# Side-chain swaps in an antibody Fv modelled against the RimM PRC barrel

The target is the PRC barrel domain of ribosome maturation factor RimM from *Prochlorococcus marinus*: KDEYHYHDLIGLEARRGPSKALIGYVTDLIKGGNDLLEIELVEGKKVLVPFVKEIVPEIEIKEKWLLINPPPGL

The starting antibody Fv is: VH: QVQLQESGPGLVKPSQTLSLTCSFSGFSLSSFPGPVGWIRQPSGKGLEWLAYIIGPRSAYYNPSLKSRLTISKDTSKNQVSLKITSVTAADTAVYFCARLRGDNDDYWGQGTLVTVSS VL: DIQMTQSTSSLSASVGDRVTITCRASQRINNDLAWYQQKPGKAVKLLIYYADKLASGVPSRFSGSGSGTDYTLTISSLQQEDFATYFCQQIYGKPFTFGQGTKLEIK

This is the structural model for those sequences.
Amino acid sequence: KDEYHYHDLIGLEARRGPSKALIGYVTDLIKGGNDLLEIELVEGKKVLVPFVKEIVPEIEIKEKWLLINPPPGL
Amino acid sequence: QVQLQESGPGLVKPSQTLSLTCSFSGFSLSSFPGPVGWIRQPSGKGLEWLAYIIGPRSAYYNPSLKSRLTISKDTSKNQVSLKITSVTAADTAVYFCARLRGDNDDYWGQGTLVTVSS
Amino acid sequence: DIQMTQSTSSLSASVGDRVTITCRASQRINNDLAWYQQKPGKAVKLLIYYADKLASGVPSRFSGSGSGTDYTLTISSLQQEDFATYFCQQIYGKPFTFGQGTKLEIK
């Protein structure tokens, strides 16, 4: 299973959809029983998403982005 | 070449506000959404992180100092600033700014001494 | 807060010696550890990141090792310019705490 360092994730672009459209930036990884990514959306609102493959299917550390497949309502 | 330079007042009187500025060259703050912030070191003591900005606006503060700290980012000037209110002698330290990603991309300034004295 | 402990505050060694400096975390930090060199009047210099990765421009006599809670910085053959204070820092979680530092004196 892939392990990611806190600093690998902080500052990555959060992108969505086939166009890889920028929706925000990763600002925190909140560790616990279920890890959460904090995303500051481009409009300024912060959201928390589960850090699991279903929600974050692709992570490109060297290119500085990750793909978000958010649940409905995000 | 990435360079960071701290600018501060040198001497501040107790109860005043300490203002520090970090100027960046060799990269643009608007294109670096990772952590940029401030660390201090009192004479003969260890390093204490103070605050970081991550992304456009997300500020994080050391909880022991949070009520007195304000960090801000001005991408048009390529600068990050720190204010510390209500200073005491315990705030006397060398203040460093840093670009910290926790990898080979970490850079620190040379530090600026701030003395809090009557 | 994750506390970082460098149990040795200073040590003396001769040019050519092998020197080790240790750092212990109060919890596991998944190799999210950096080592820094600090000399008076100079910018703090990154030596090692992710516990064992050598930073650009750092001489190969420096190396890092360890895992879990216990980490070491090793200088394989001490040089005159290595007189400095060495800090570890965990970057696993906020606040990103530092060890107290180990001052290396060359004799």

The site runs from target H5, helical Y6 and H7, and nearby I10 and G11 to a strand surface carrying Y25, T27, acidic D28, E38 and E40, and basic K46 and K64. Binder residues are marked VH or VL, and unmarked residues belong to the target. Numbering is sequential along each chain. All structures and outcomes here are computed predictions, plausible but untested by experiment. Each mutant is built on and compared with the template, the best design so far.

## 1. VH P33→T, VH P56→W and VH R101→E

VH P33 rests on G11 and Y25, and VH P56 on Y25 and E40. VH R101 hydrogen-bonds to the I10 backbone, near the like-charged K64. The mutant ranks about level, and the template stays. The threonine bonds to the G11 backbone, the tryptophan covers L22, G24, Y25 and V42, and the glutamate pairs with K64. Lost hydrogen bonds to I10 and H5 may offset these gains.

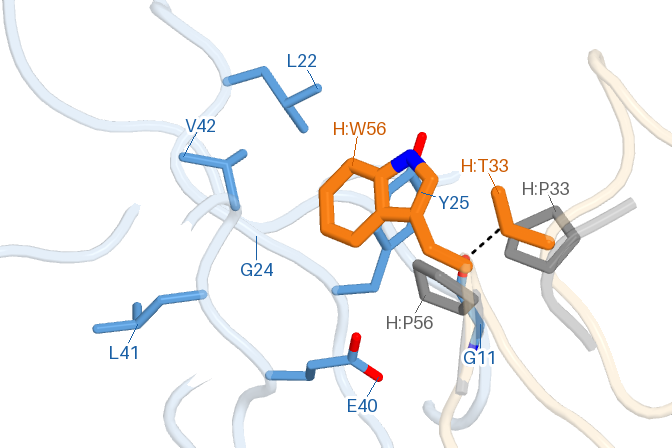
VH P56→W and VH P33→T, with old side chains gray, new ones orange and target residues, including G11, Y25 and V42, blue. In every panel, a dashed line is a polar contact in that particular model; the text goes by what most predictions agree on, which may be fewer bonds.

## 2. VH R57→L

VH R57 lies against E40 and forms a salt bridge with it. Predicted affinity is essentially unchanged, so the swap is dropped. Leucine bonds to E40 through its backbone, and the lost salt bridge appears dispensable.

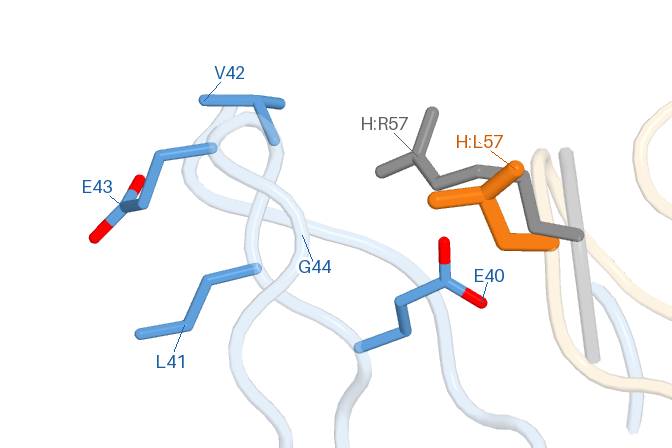
VH R57→L beside target residues E40 to G44.

## 3. VL D32→Y and VL G93→N

VL D32 touches and hydrogen-bonds to H5, while VL G93 has no persistent contact. The ranking hardly moves, and neither swap is kept. The tyrosine leaves H5 for Y6 and K31, and the asparagine finds no steady partner. Gains and losses elsewhere may roughly cancel.

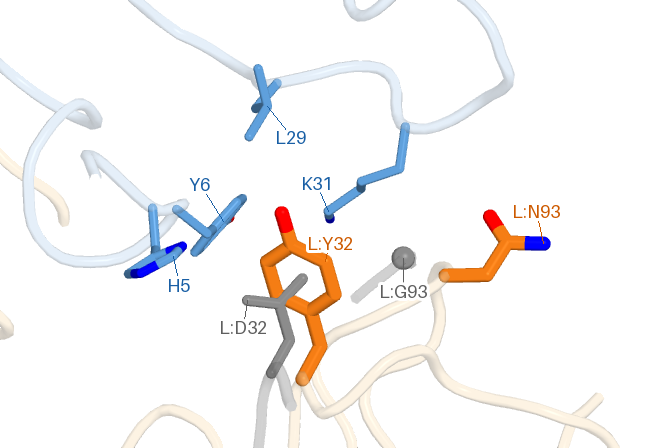
VL D32→Y and VL G93→N near H5, Y6 and K31, with the old binder overlaid on the new pose.

## 4. VH P35→Q, VH Y60→K and VL G93→N

VH P35 contacts I10, VH Y60 hydrogen-bonds to E38 and the T27 backbone, and VL G93 has no stable partner. This mutant ranks higher and becomes the template. The glutamine keeps I10 and bonds to H7, the lysine forms salt bridges with D28 and E38, and the asparagine only grazes K31. A positive charge between these acids and a polar group reaching H7 are both plausible contributors, but this mutant cannot separate them.

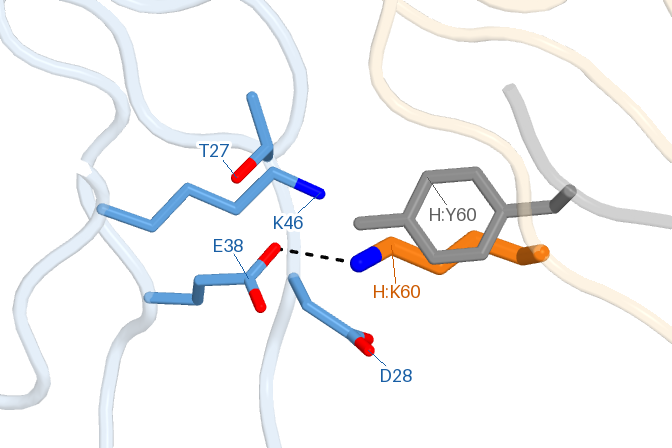
VH Y60→K among T27, D28, E38 and K46.

## 5. VH S58→T and VL D32→Y

VH S58 sits against T27, and VL D32 bonds to H5. The result is a near tie, leaving the template in place. The threonine bonds to E40 through both backbone and side chain, while the tyrosine lies on H5 and bonds to K31 and the Y4 backbone. VL Y50 trades D8 for E3. The contacts do not explain the lack of gain.

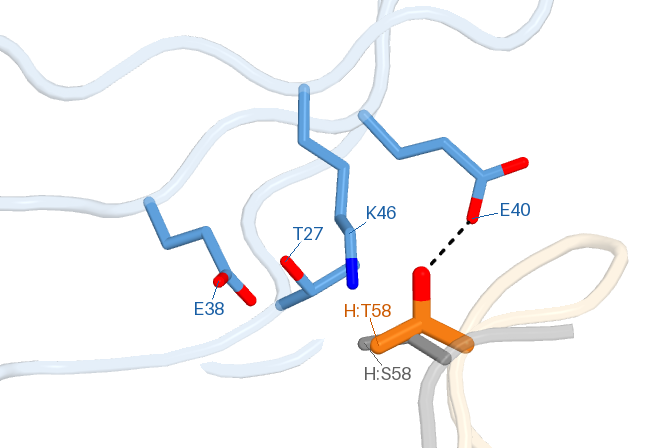
VH S58→T with T27, E38, E40 and K46.

## 6. VH P56→V, VH S58→T and VL D32→Y

VH P56 only brushes E40, VH S58 contacts T27, and VL D32 bonds to H5. Predicted affinity increases, and all three swaps enter the template. The threonine and tyrosine sit much as in mutant 5, and the valine backbone bonds to E40. Only the valine distinguishes these two mutants, so it makes the difference in this background. It may help by supplying the backbone NH that proline lacks while adding little bulk.

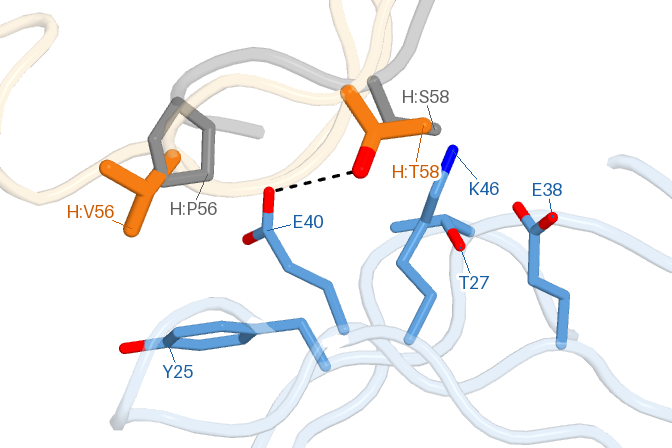
VH S58→T and VH P56→V facing Y25, T27 and E40.

## 7. VL I91→Y and VL P95→Y

VL I91 leans on H7, whereas VL P95 makes no lasting contact. The mutant ranks slightly higher, and both swaps are carried forward. VL Y91 keeps H7 and bonds to H5 through its backbone, while VL Y95 remains unengaged. The VL N93 backbone now bonds to H7, although VL Y50 loses H5 and D8. CDR-L3 may be better seated against the helix.

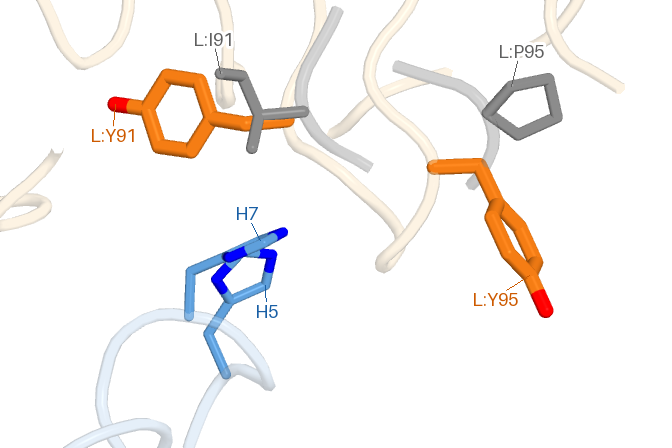
VL I91→Y and VL P95→Y with H5 and H7, the old binder superimposed on the new pose.

## 8. VH K60→Y

VH K60 forms salt bridges with D28 and E38. With tyrosine restored, predicted affinity decreases, so lysine stays. Tyrosine hydrogen-bonds to the same acids and the T27 backbone, but the bonds from VH Q35 to H7 and VL Y91 to H5 disappear. Neutral hydrogen bonds seem a poor substitute for charge at this acidic patch.

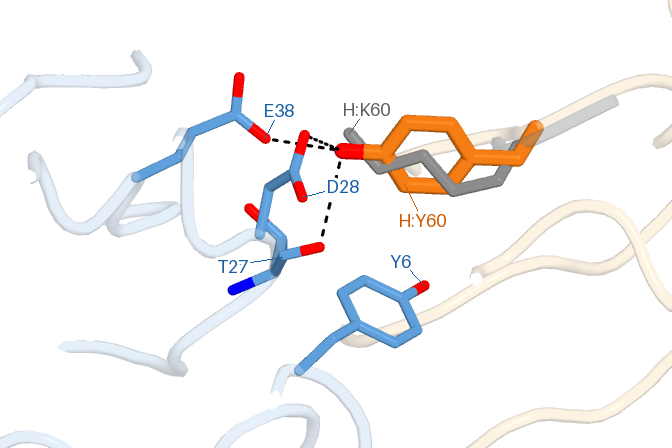
VH K60→Y beside T27, D28 and E38.

## 9. VH G55→N and VH T58→D

VH G55 skims Y25 and E40, and VH T58 rests on T27 while bonding to E40. The mutant ranks far lower and is discarded. The asparagine bonds to the G11 backbone. The aspartate pairs with K46 but loses E40 and sits near E38, and VH P33 and VH Q35 lose their packing. Repulsion between acids, crowding where glycine was, or both could be responsible.

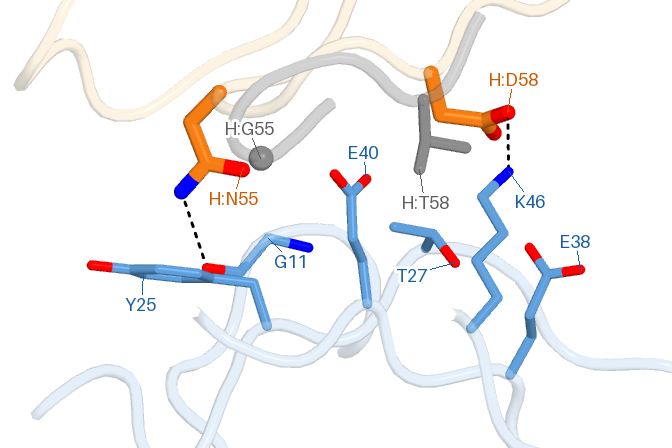
VH T58→D and VH G55→N with G11, E38, E40 and K46.

## 10. VH Q35→L and VL K94→L

VH Q35 bonds to H7 and touches I10, while VL K94 lies along Y6 and pairs with D28. Predicted affinity decreases, and the template stands. The leucines preserve packing on I10 and Y6, but cannot make the hydrogen bond or salt bridge. CDR-L3 also loses its backbone bonds to H5 and H7. A polar tip probably matters at one or both positions.

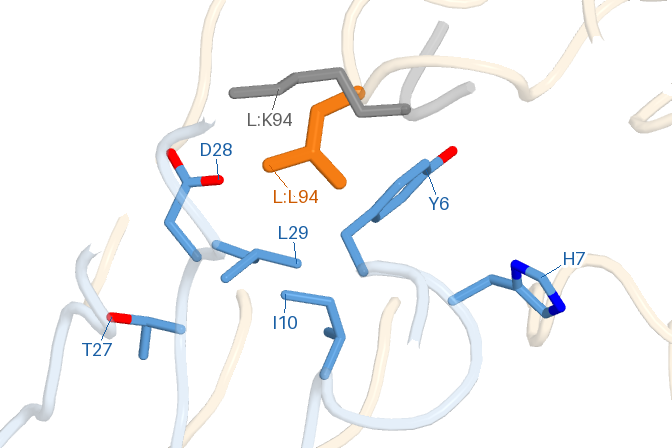
VL K94→L near Y6, H7 and D28.

## 11. VH I54→V

VH I54 nestles against I10 and T27. Valine ranks slightly higher and joins the template. It touches the same residues, so the contacts leave this small gain unexplained.

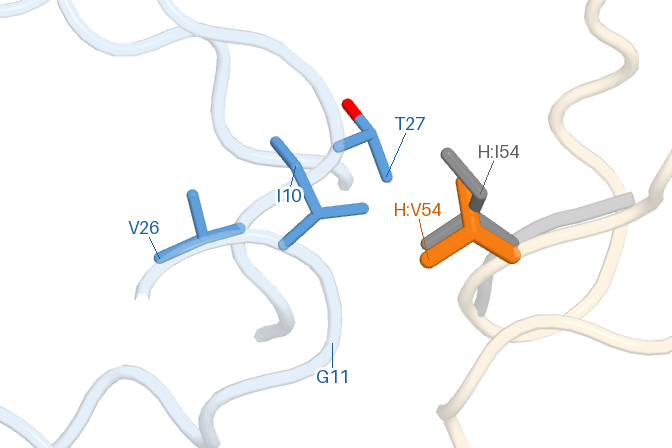
VH I54→V next to I10 and T27.

## 12. VH Q35→W and VL Y92→I

VH Q35 bonds to H7 and contacts I10, and VL Y92 has only glancing contact with H5. The pair ranks lower and is not adopted. Tryptophan spreads over Y6, H7 and I10 without the hydrogen bond, while isoleucine scarcely reaches H5 and Y6. As in mutant 10, CDR-L3 loses its backbone bonds to H5 and H7, suggesting that nonpolar packing cannot replace this polar network.

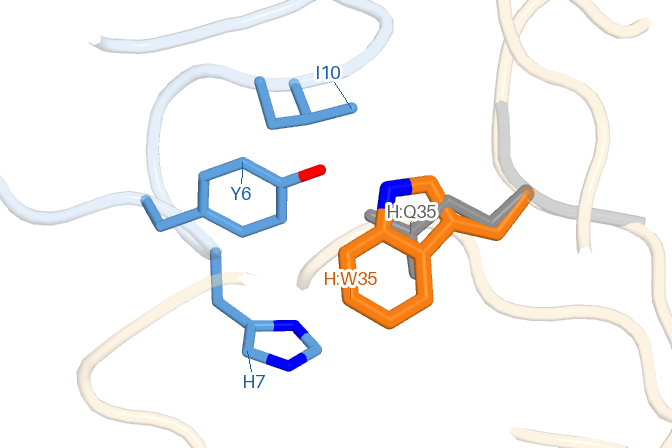
VH Q35→W against Y6, H7 and I10.

## 13. VH T58→S

VH T58 contacts T27 and bonds to E40 through backbone and side chain. Predicted affinity probably decreases, and threonine is retained. Serine still touches T27 and bonds to E40, and adds a bond to K46, but loses the backbone bond. Threonine's branched side chain may help hold the loop in position.

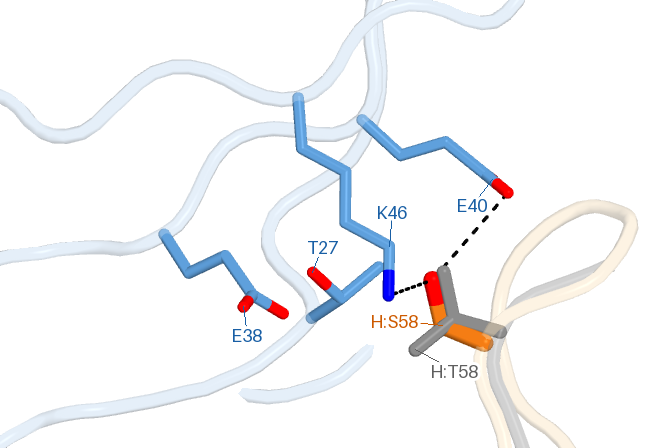
VH T58→S near T27, E40 and K46.

## 14. VL K94→R

VL K94 contacts Y6 and forms a salt bridge with D28. Arginine ranks about the same, so the template keeps lysine. Both interactions survive, and new hydrogen bonds to Y6 and the L29 backbone bring no evident benefit. A long, positive side chain of either kind seems sufficient.

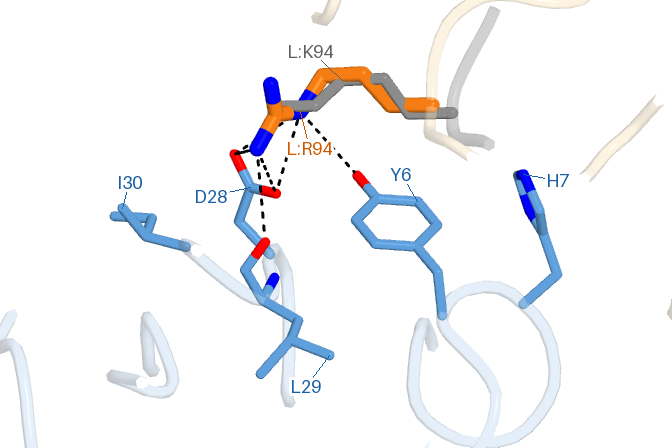
VL K94→R with Y6, D28 and L29.

## 15. VH V56→R, VH R101→E and VL F96→L

VH V56 touches Y25 and bonds to E40 through its backbone, VH R101 lies near K64, and VL F96 rests on H7. The combination ranks lower and is set aside. The arginine keeps the E40 bond but leaves Y25 for V42, the glutamate pairs with K64, and the leucine still meets H7. Poorer packing at Y25 or H7 may outweigh the new salt bridge, though no swap is isolated.

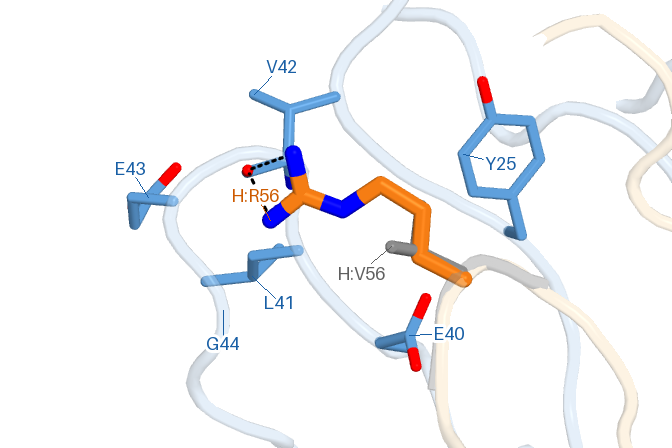
VH V56→R near Y25, E40 and V42.

## 16. VH P33→E, VH K60→T and VL K94→E

VH P33 sits on G11 and Y25, VH K60 pairs with D28 and E38, and VL K94 engages Y6 and D28. Predicted affinity decreases sharply, and the template is unchanged. The mutant cannot be placed reliably on the target, so its contacts are unknown. Removing lysines and adding acids opposite an acidic surface is a likely cause.

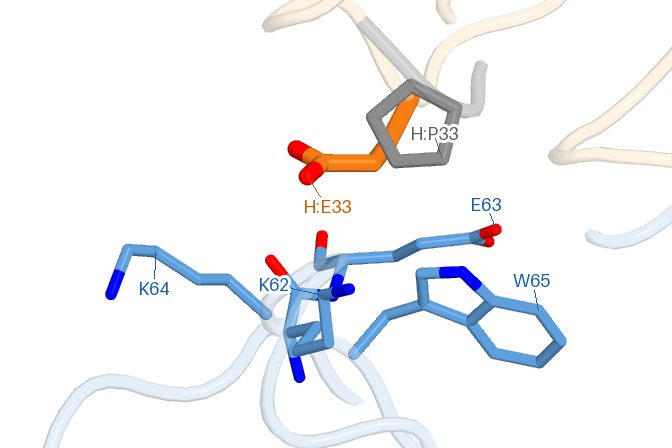
VH P33→E with target residues K62 to W65, the old binder overlaid on the new pose.

## 17. VH K60→Y

In the template, which now carries VH V54, VH K60 bonds to the T27 backbone and pairs with D28 and E38. Tyrosine again ranks lower and is rejected. It keeps only the T27 bond, and VH Q35 loses H7 and I10. This supports the inference that the position favors positive charge.

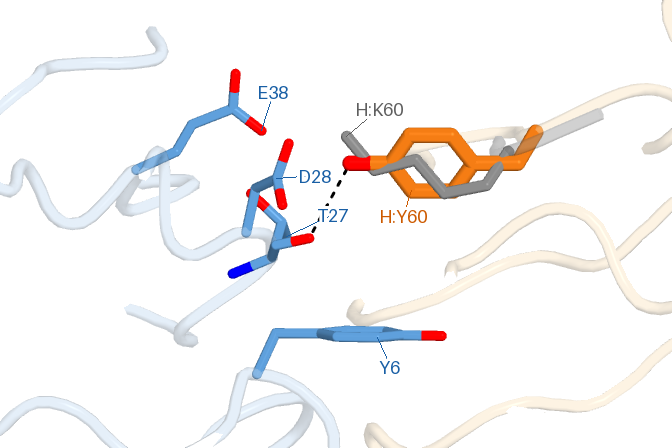
VH K60→Y with Y6, T27, D28 and E38.

## The final design

Mutant 11 is the best overall and ranks far higher than the start, with a moderately confident predicted interface. It carries VH P35→Q, VH I54→V, VH P56→V, VH S58→T, VH Y60→K, VL D32→Y, VL I91→Y, VL G93→N and VL P95→Y.

Its sequence is: VH: QVQLQESGPGLVKPSQTLSLTCSFSGFSLSSFPGQVGWIRQPSGKGLEWLAYIVGVRTAKYNPSLKSRLTISKDTSKNQVSLKITSVTAADTAVYFCARLRGDNDDYWGQGTLVTVSS VL: DIQMTQSTSSLSASVGDRVTITCRASQRINNYLAWYQQKPGKAVKLLIYYADKLASGVPSRFSGSGSGTDYTLTISSLQQEDFATYFCQQYYNKYFTFGQGTKLEIK

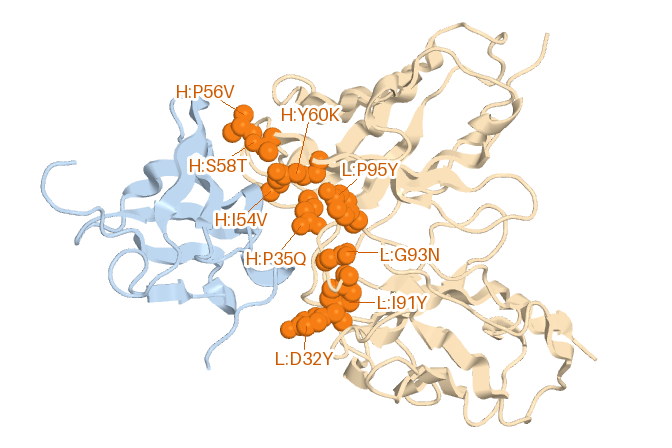
The whole final complex, with the target pale blue, the binder pale orange and side chains that differ from the start as orange spheres.

## What the target wants from a binder

The predictions most clearly favor positive charge facing D28 and E38. Lysine outranks tyrosine at VH 60, and lysine and arginine serve about equally at VL 94. Along I10, Y25 and T27, they favor compact, branched side chains: valine at VH 56, valine by a small margin at VH 54, and probably threonine at VH 58. This loop holds E40 through its backbone and the threonine hydroxyl, apparently without needing a salt bridge.

Around the helix, the favored arrangement has glutamine at VH 35 bonding to H7, with the backbones of VL 91 and VL 93 bonding to H5 and H7. Aromatic rings at VL 32, VL 91 and VL 96 lie against these histidines. These preferences come from combined swaps and are less certain.

The predictions disfavor combinations that put acids at VH 58 or VL 94 near the acidic patch, nonpolar side chains at VH 35, or arginine at VH 56. Neither mutant that pairs glutamate at VH 101 with K64 ranks higher, so a new contact is best weighed against the packing and hydrogen bonds lost alongside it.